User: The target is the molybdopterin synthase sulfur carrier subunit from Reichenbachiella.

Target sequence: MSDFQIKVVAFGIARDIMGGKQLELVVQEGATVSIAMSLLKEKFPAFEQLTSLNLAINEEYVNGDYQIKSGDELVLIPPVSGG

Starting nanobody sequence: QVQLQESGGGLVQAGGSLRLSCAASGRPISNYAMGWYRQAPGKEREFVATIRLGGATNYADSVKGRFTISRDNAKNTVYLQMNSLKPEDTAVYYCAAMIAVRLLDTGRLLHGPDYWGQGTQVTVSS

Predicted structure:
């Protein structure tokens, strides 16, 4: 079993929730987007309050079943209003 | 939520050994860095050992070479093998779990355990 770091990049209100634009998250090999999001929600409970949150890897929207690979960047795209 | 329950503490003579166990429930520990901390009476809780998701370990200087942390993800359990025990090892030992996160763009560090066990007493007599 091995682990690796991924970069998590936040936009909009997701930046406020994380307290920053980017973080490193350590995941085990084989982790899915669902696992990564579960860990992020545990660390930053305010994510549970969002009505929606779109997730992207390599400029493509992904769902929770996507298996994260080394080199991927997970992008958190919350709903936008007023724009 | 991760719930952590330690066991294996007790009274042991100096030079002896103990093996602590930490049974986790609620979520698989495979997704967390795990660790052991200890608190002697009247002192601050201090770091003892950690083990990363992939198995890499780190130890406090005071226990290096005497203590070994390990994990068994299939049993959802973490262990601390303590050898060559000294009276100064007397403390309540706590199991801990940490979501391994680091902010990249601020000076704000997200350190320290996210979940703690109840603790188990280790007493080393001289």
């Amino acid at each position: 079993m091995s682990d690796f770091q991924i970069k998590v990049v936040a936009f909009g209100i997701a930046r406020d929730i994380m307290g920053g634009k980017q973080l490193e998250l350590v995941v085990q090999e084989g982790a899915t987007v669902s696992i990564a999001m579960s860990l992020l929600k545990e660390k930053f409970p305010a994510f549970e309050q969002l009505t929606s949150l779109n997730l992207a890897i390599n400029e493509e929207y992904v769902n929770g079943d996507y298996q994260i690979k080394s080199g991927d960047e997970l992008v958190l795209i919350p709903p936008v209003s007023g724009g | 939520q991760v719930q952590l329950q330690e066991s294996g503490g007790g009274l042991v003579q100096a030079g002896g050994s103990l093996r602590l166990s930490c049974a986790a429930s609620g979520r698989p520990i495979s997704n967390y860095a795990m660790g052991w901390y200890r608190q002697a009476p009247g002192k601050e809780r201090e770091f003892v050992a950690t083990i990363r998701l992939g198995g890499a370990t780190n130890y406090a200087d005071s226990v290096k070479g005497r203590f070994t942390i390990s994990r068994d993800n299939a049993k959802n359990t973490v262990y601390l093998q303590m050898n060559s025990l000294k009276p100064e090892d007397t403390a309540v030992y706590y199991c801990a779990a940490m979501i391994a996160v680091r902010l990249l763009d601020t000076g704000r560090l997200l350190h320290g355990p996210d979940y703690w066990g109840q603790g188990t007493q280790v007493t080393v007599s001289s």

Every structure and every effect on binding described here comes from computation, not from experiment.

With each chain numbered sequentially, what does G54N/V101L in the nanobody do in the first trial?

Expert: G54 hydrogen-bonds through its backbone to target D3, and V101 rests against target L23, L25 and K43. The pair is predicted to bind worse than the starting design, which remains the reference. N54 adds packing against D3 and L101 reaches target F44, but binder L53 loses its backbone hydrogen bond to D3. Either substitution could be responsible.

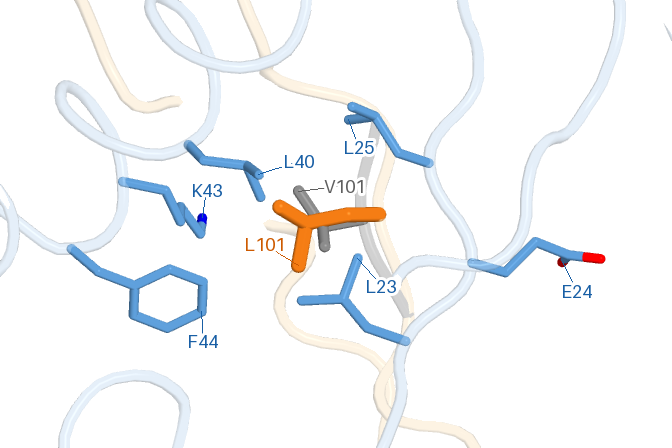
V101L near target L23, L25, K43 and F44, with the old side chain gray, the new one orange and target residues blue. Throughout, dashed lines are the polar contacts of just the one model drawn; the text goes by what most predictions agree on, which may be fewer bonds.

User: What about L53Q?

Expert: L53, in CDR2, lies against target D3, V26, V27 and Q28, with a backbone hydrogen bond to D3. Predicted binding is about the same, so the reference stays. Glutamine exchanges packing against V26 and V27 for a hydrogen bond to the V26 backbone, and these changes may roughly cancel.

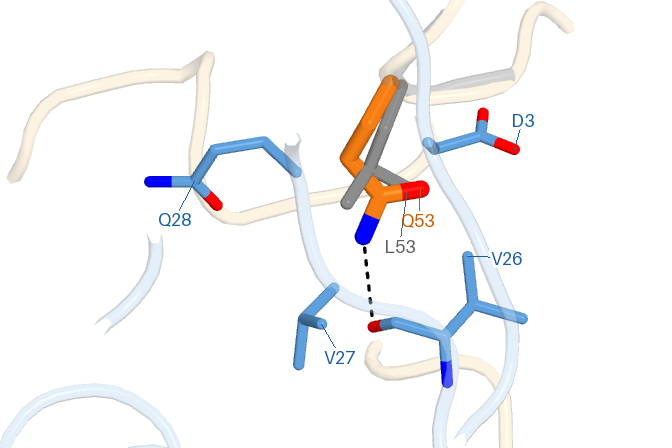
L53Q beside target D3, V26, V27 and Q28.

User: And G54S?

Expert: G54 meets target D3 through its backbone alone. With serine, computed binding goes down. That bond survives and the hydroxyl adds another to D3, so the contacts do not explain the loss. The loop may favor a backbone shape that glycine adopts most easily.

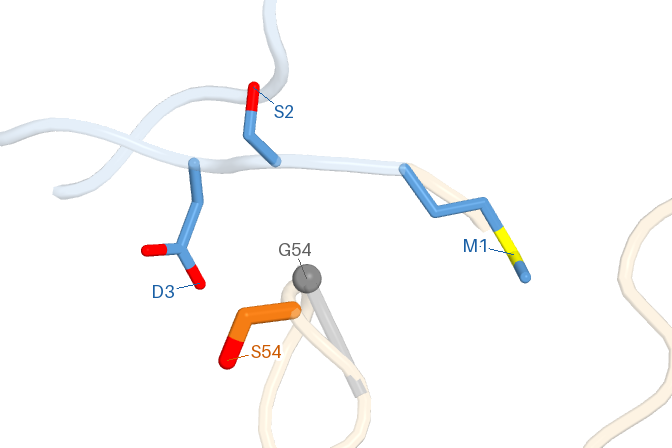
G54S beside target M1, S2 and D3.

User: How does Y32L/L53E fare?

Expert: Y32 sits against target L39 and E42 and hydrogen-bonds to E42, while L53 covers target D3 and V26 through Q28. This variant underperforms in silico. L32 only grazes L39, and E53 puts a negative charge near D3. Either cost might outweigh the hydrogen bonds gained elsewhere.

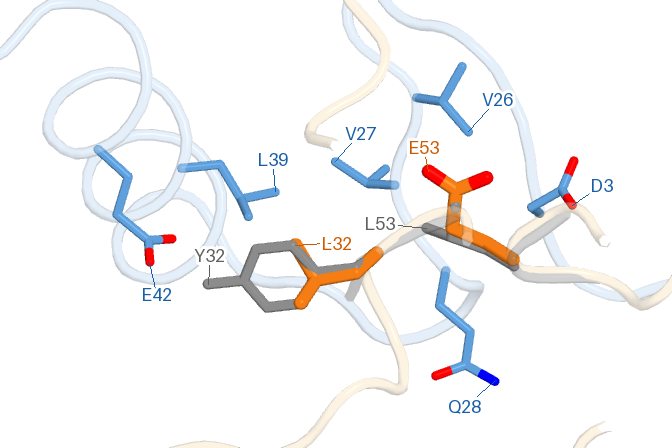
Y32L/L53E with target D3, V26, Q28, L39 and E42.

User: What happens with N31M?

Expert: N31, in CDR1, touches L39 on a target helix. Computed binding is essentially unchanged, and the substitution is not kept. Methionine touches the same leucine, so its greater hydrophobicity apparently adds little.

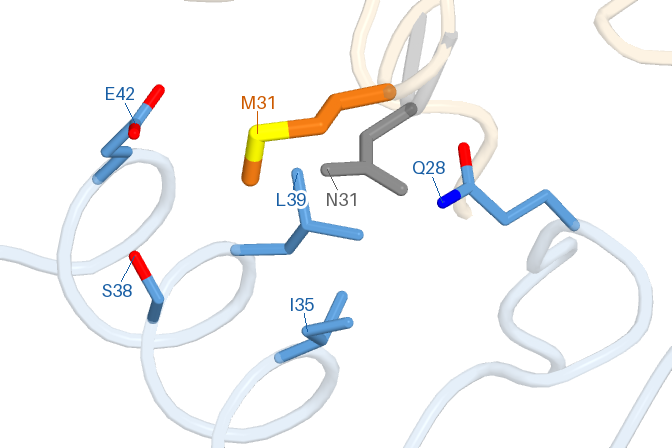
N31M near target I35, S38 and L39.

User: What does S30Y/Y115P do?

Expert: S30 hydrogen-bonds to target Q28, and Y115 to target E42. Predicted binding is much weaker. Both bonds disappear: Y30 simply leans on Q28, and P115 has no stable contact. Proline may also distort the base of CDR3, but the trial cannot separate these effects.

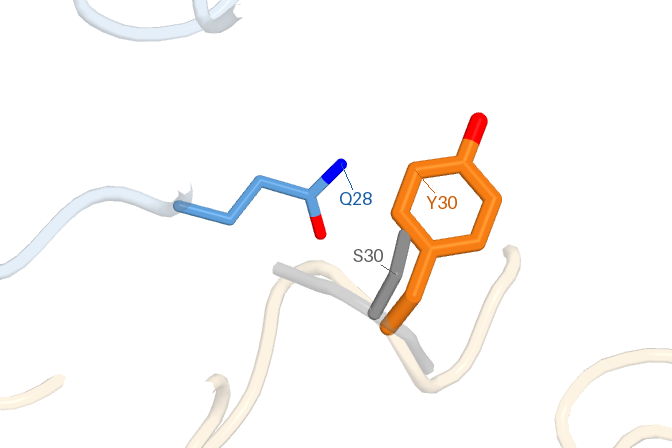
S30Y beside target Q28.

User: And R52K?

Expert: R52 forms a salt bridge with target D3. The lysine variant is predicted to bind worse. K52 keeps the charge but hardly reaches D3, suggesting that arginine's length and broad, hydrogen-bonding tip matter here.

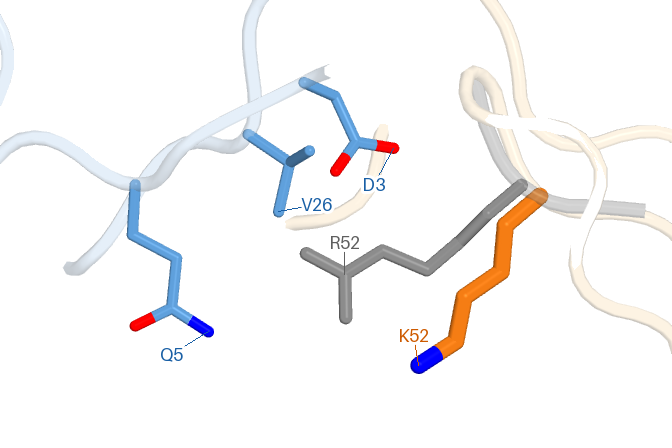
R52K with target D3, Q5 and V26.

User: How about D105I/D114A?

Expert: In CDR3, D105 lies against target G20 and K21 and hydrogen-bonds to the K21 backbone, while D114 forms a salt bridge with target K43. Computed binding goes down sharply. The complex cannot be modelled reliably, so its new contacts are unknown. Neither new side chain can make those polar interactions, which is a plausible cause.

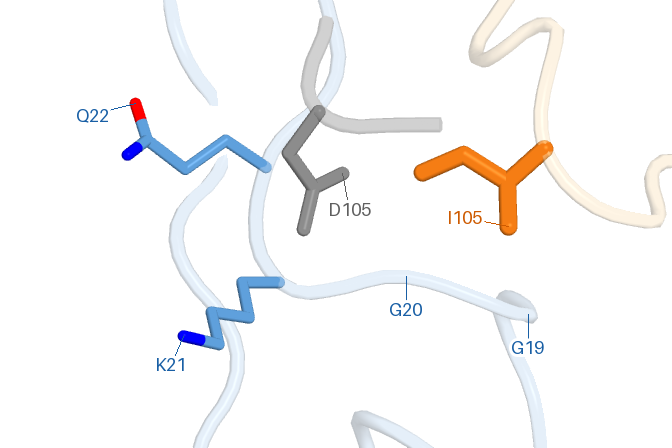
D105I, overlaid on the reference pose, near target G19 through Q22.

User: What comes of L53Q/L103I?

Expert: L53 contacts target D3 and V26 through Q28, while L103 only brushes target M18, G19, G20, Q22 and L23. The pair outperforms the reference in silico and replaces it. Q53 again bonds to the V26 backbone, and I103 settles against L23. As with L53Q alone, binder I99 gains a backbone hydrogen bond to target K43, and binder N31 loosens from target L39. Since L53Q alone is neutral, L103I appears to make the difference in this pairing, perhaps because its branching fits L23 better.

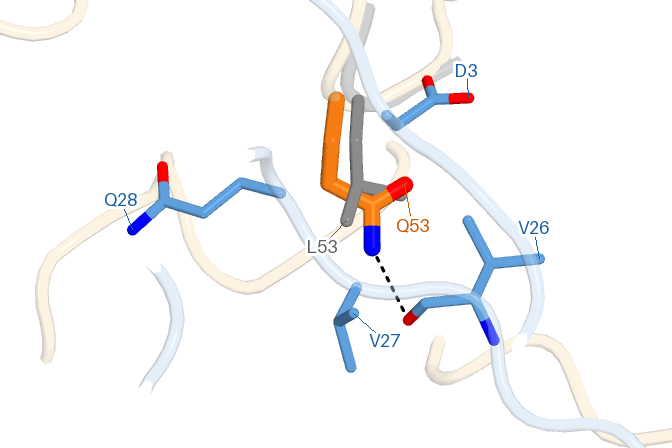
L53Q with target D3, V26, V27 and Q28.

User: What does L109N do on that background?

Expert: L109, in CDR3, has no lasting contact with the target. Predicted binding is stronger, and L109N joins L53Q/L103I in the reference. N109 has no lasting contact either, so the contacts offer no explanation, though an indirect effect on the loop is possible.

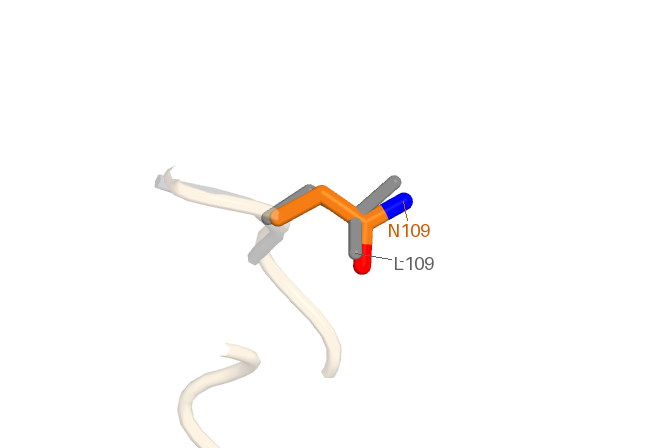
L109N, with no target residue close enough to draw.

User: And I99E?

Expert: I99 nestles against target L39, E42 and K43, with its backbone bonded to K43. This variant is predicted to bind far worse. No dependable pose emerges, but a likely problem is replacing hydrophobic packing with a charge next to L39 and the acidic E42.

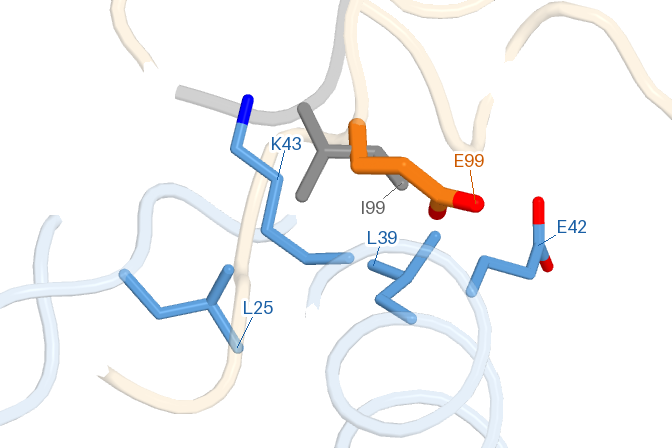
I99E, overlaid on the reference pose, among target L25, L39, E42 and K43.

User: What about R52K/G54S together?

Expert: Both positions engage target D3, R52 by packing and a salt bridge, G54 through its backbone. The combination underperforms in silico. S54 adds contact with D3, but K52 loses the salt bridge, and binder Q53 loses its hold on target V26 and Q28. This agrees with each substitution's result alone.

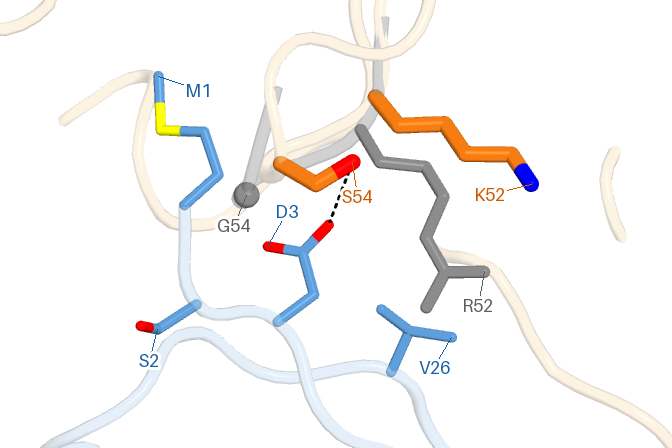
R52K/G54S near target M1, S2, D3 and V26.

User: How does G54D compare with the reference?

Expert: G54 has just its backbone hydrogen bond to target D3. With aspartate, predicted binding is far weaker. The bond persists, but like charges now sit together, and binder Q53 loses its bond to target V26. Repulsion probably compounds the cost of giving up glycine, which every replacement at this position seems to pay.

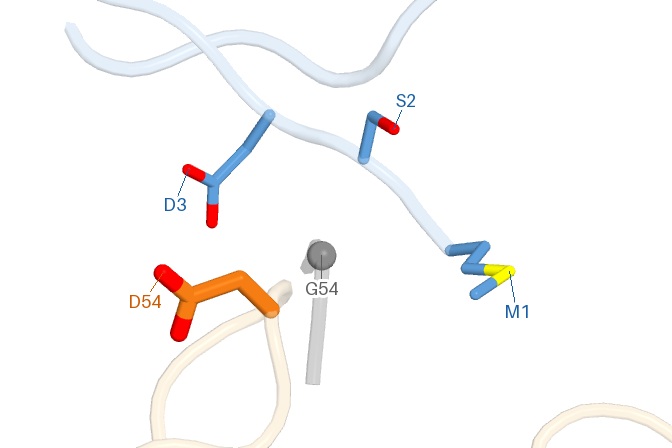
G54D beside target M1, S2 and D3.

User: What happens with D105K?

Expert: In this reference, D105 touches target G20 and K21 and hydrogen-bonds to the backbones of K21 and Q22. Computed binding goes down steeply. K105 finds no steady partner, and binder I99 loses its bond to target K43. A short carboxylate can accept hydrogen bonds from backbone NH groups and lysine cannot, which may explain the result and would apply to isoleucine too.

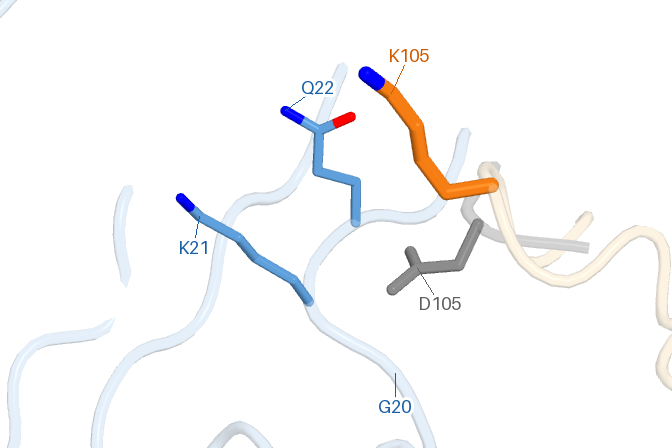
D105K beside target G20, K21 and Q22.

User: What if Q53L restores the starting leucine?

Expert: Q53 touches target D3 and Q28 and has hydrogen bonds with D3 and the V26 backbone. The reversal is predicted to bind worse. Leucine recovers its packing against target V26 and V27 but cannot bond to V26. That bond may count for more alongside binder I103 and N109, since glutamine and leucine are about level in the starting background.

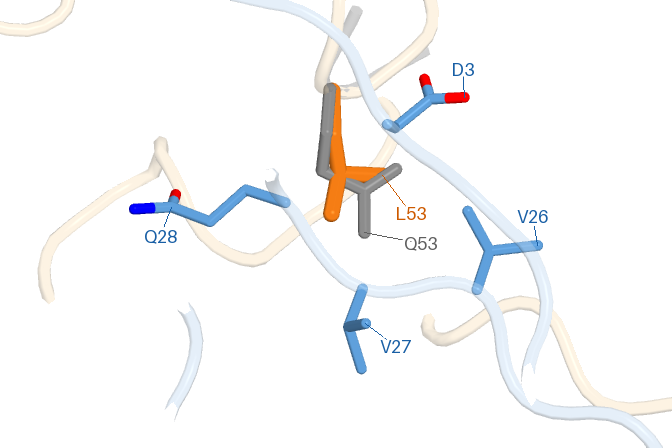
Q53L with target D3, V26, V27 and Q28.

User: And V101Q/G112Y?

Expert: V101 presses against target L23 and K43, while G112 only skims K43. The variant underperforms in silico by a wide margin. Q101 makes a backbone hydrogen bond with target E24 but loses valine's packing, Y112 has no stable contact, and binder L110 leaves target F44. A polar side chain may suit this nonpolar patch poorly, though tyrosine could also disturb the loop.

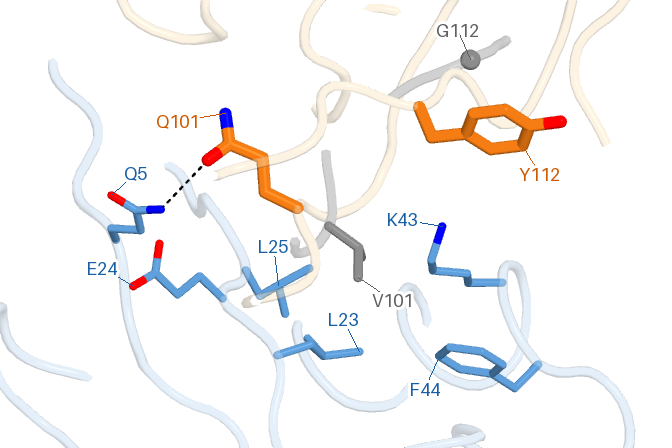
V101Q/G112Y near target L23, E24, K43 and F44.

User: What does Q53R/R102H do?

Expert: Q53 engages target D3, V26 and Q28. R102 holds target E24 through both a backbone hydrogen bond and a salt bridge. Predicted binding is much weaker, and the pose is too uncertain to assign contacts. Histidine, shorter and mostly neutral, probably gives up the salt bridge, while arginine may crowd position 53. Their shares are unresolved.

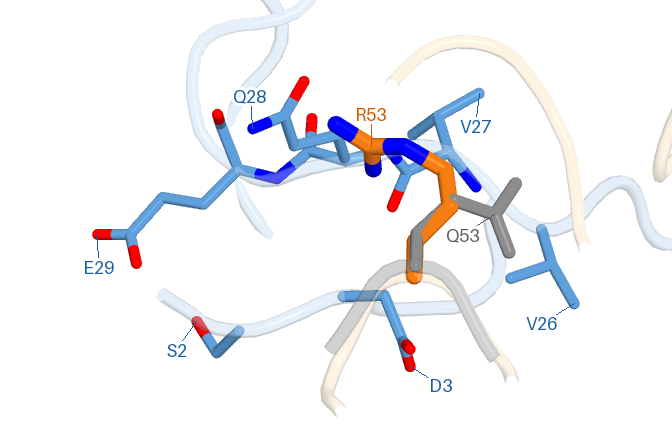
Q53R, overlaid on the reference pose, near target D3 and V26 through E29.

User: How about N31S/L104S?

Expert: N31 lightly touches target I35 and L39. L104 lies across target K7, Q22, L23 and E24, pairing its backbone with that of Q22. Computed binding goes down a long way. S31 remains peripheral, while S104 retains only the Q22 contacts, and binder S30 loses its bond to target Q28. Losing leucine's broad packing seems the likelier cause, although it is not isolated.

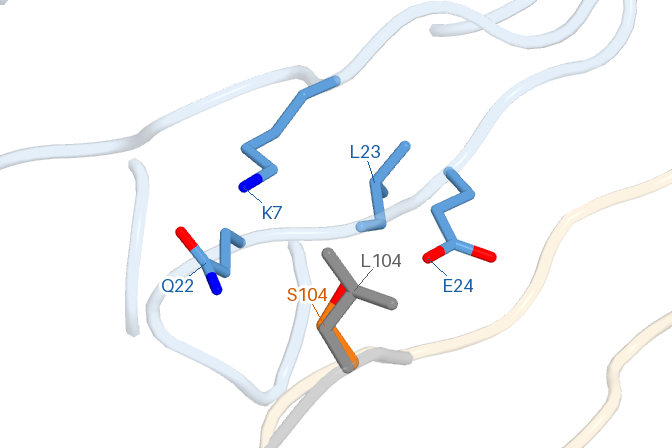
L104S with target K7, Q22, L23 and E24.

User: And A100L?

Expert: A100 rests against target V26, and their backbones share a hydrogen bond. The leucine variant is predicted to bind better and becomes the reference. L100 keeps both interactions, and binder N31 gains a hydrogen bond to target Q28. The larger nonpolar side chain plausibly covers V26 more fully without disturbing the backbone pairing.

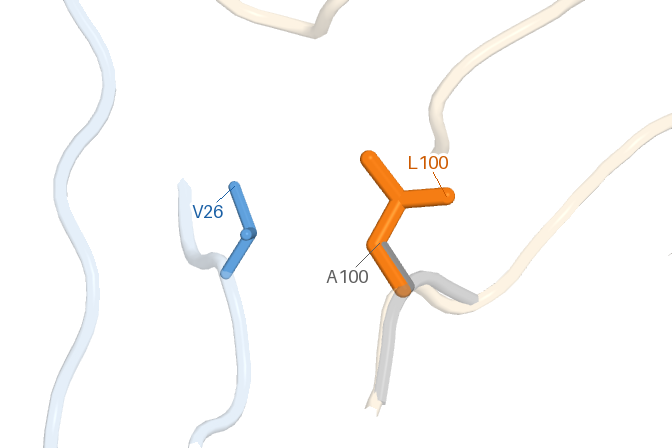
A100L beside target V26.

User: Which design ranks highest overall?

Expert: The one carrying L53Q/A100L/L103I/L109N. It is predicted to bind far better than the starting design, with a confidently modelled interface.

Its sequence: QVQLQESGGGLVQAGGSLRLSCAASGRPISNYAMGWYRQAPGKEREFVATIRQGGATNYADSVKGRFTISRDNAKNTVYLQMNSLKPEDTAVYYCAAMILVRILDTGRNLHGPDYWGQGTQVTVSS

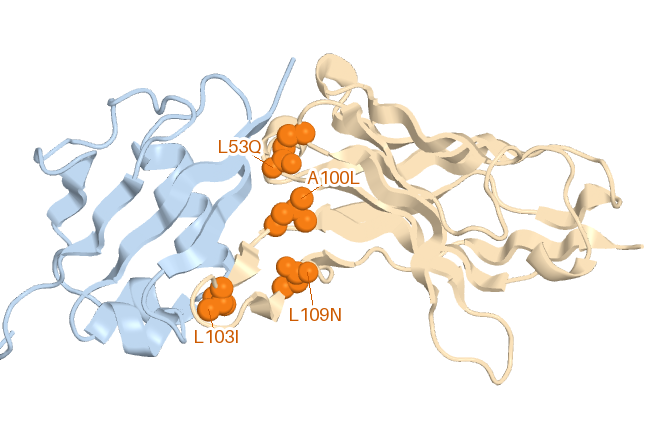
The whole final complex, with the target pale blue, the binder pale orange and side chains that differ from the start as orange spheres.

User: What does this target want from a binder?

Expert: The predictions favor a CDR3 that runs along the target strand, with binder positions 100, 102 and 104 pairing backbone to backbone with target V26, E24 and Q22. Nonpolar side chains surround that pairing: binder I99 against target L39, L100 against V26, and V101, I103 and L104 around L23. The evidence for V101 and L104 comes only from paired substitutions.

They also favor specific polar partners: binder R52 for target D3, D105 for the backbone of target K21 and Q22, and, in the improved background, Q53 for the target V26 backbone. Glycine is preferred at binder position 54, and asparagine over leucine at 109, for reasons the contacts leave open. The best design also keeps binder R102 on target E24, D114 on K43, and R27, Y32 and Y115 on E42, though none of these is tested alone.

The predictions disfavor acidic side chains near target D3 or at binder position 99, lysine in place of binder R52 or D105, and polar replacements in the hydrophobic stretch of CDR3. An extra modelled contact is not enough by itself, as G54S shows.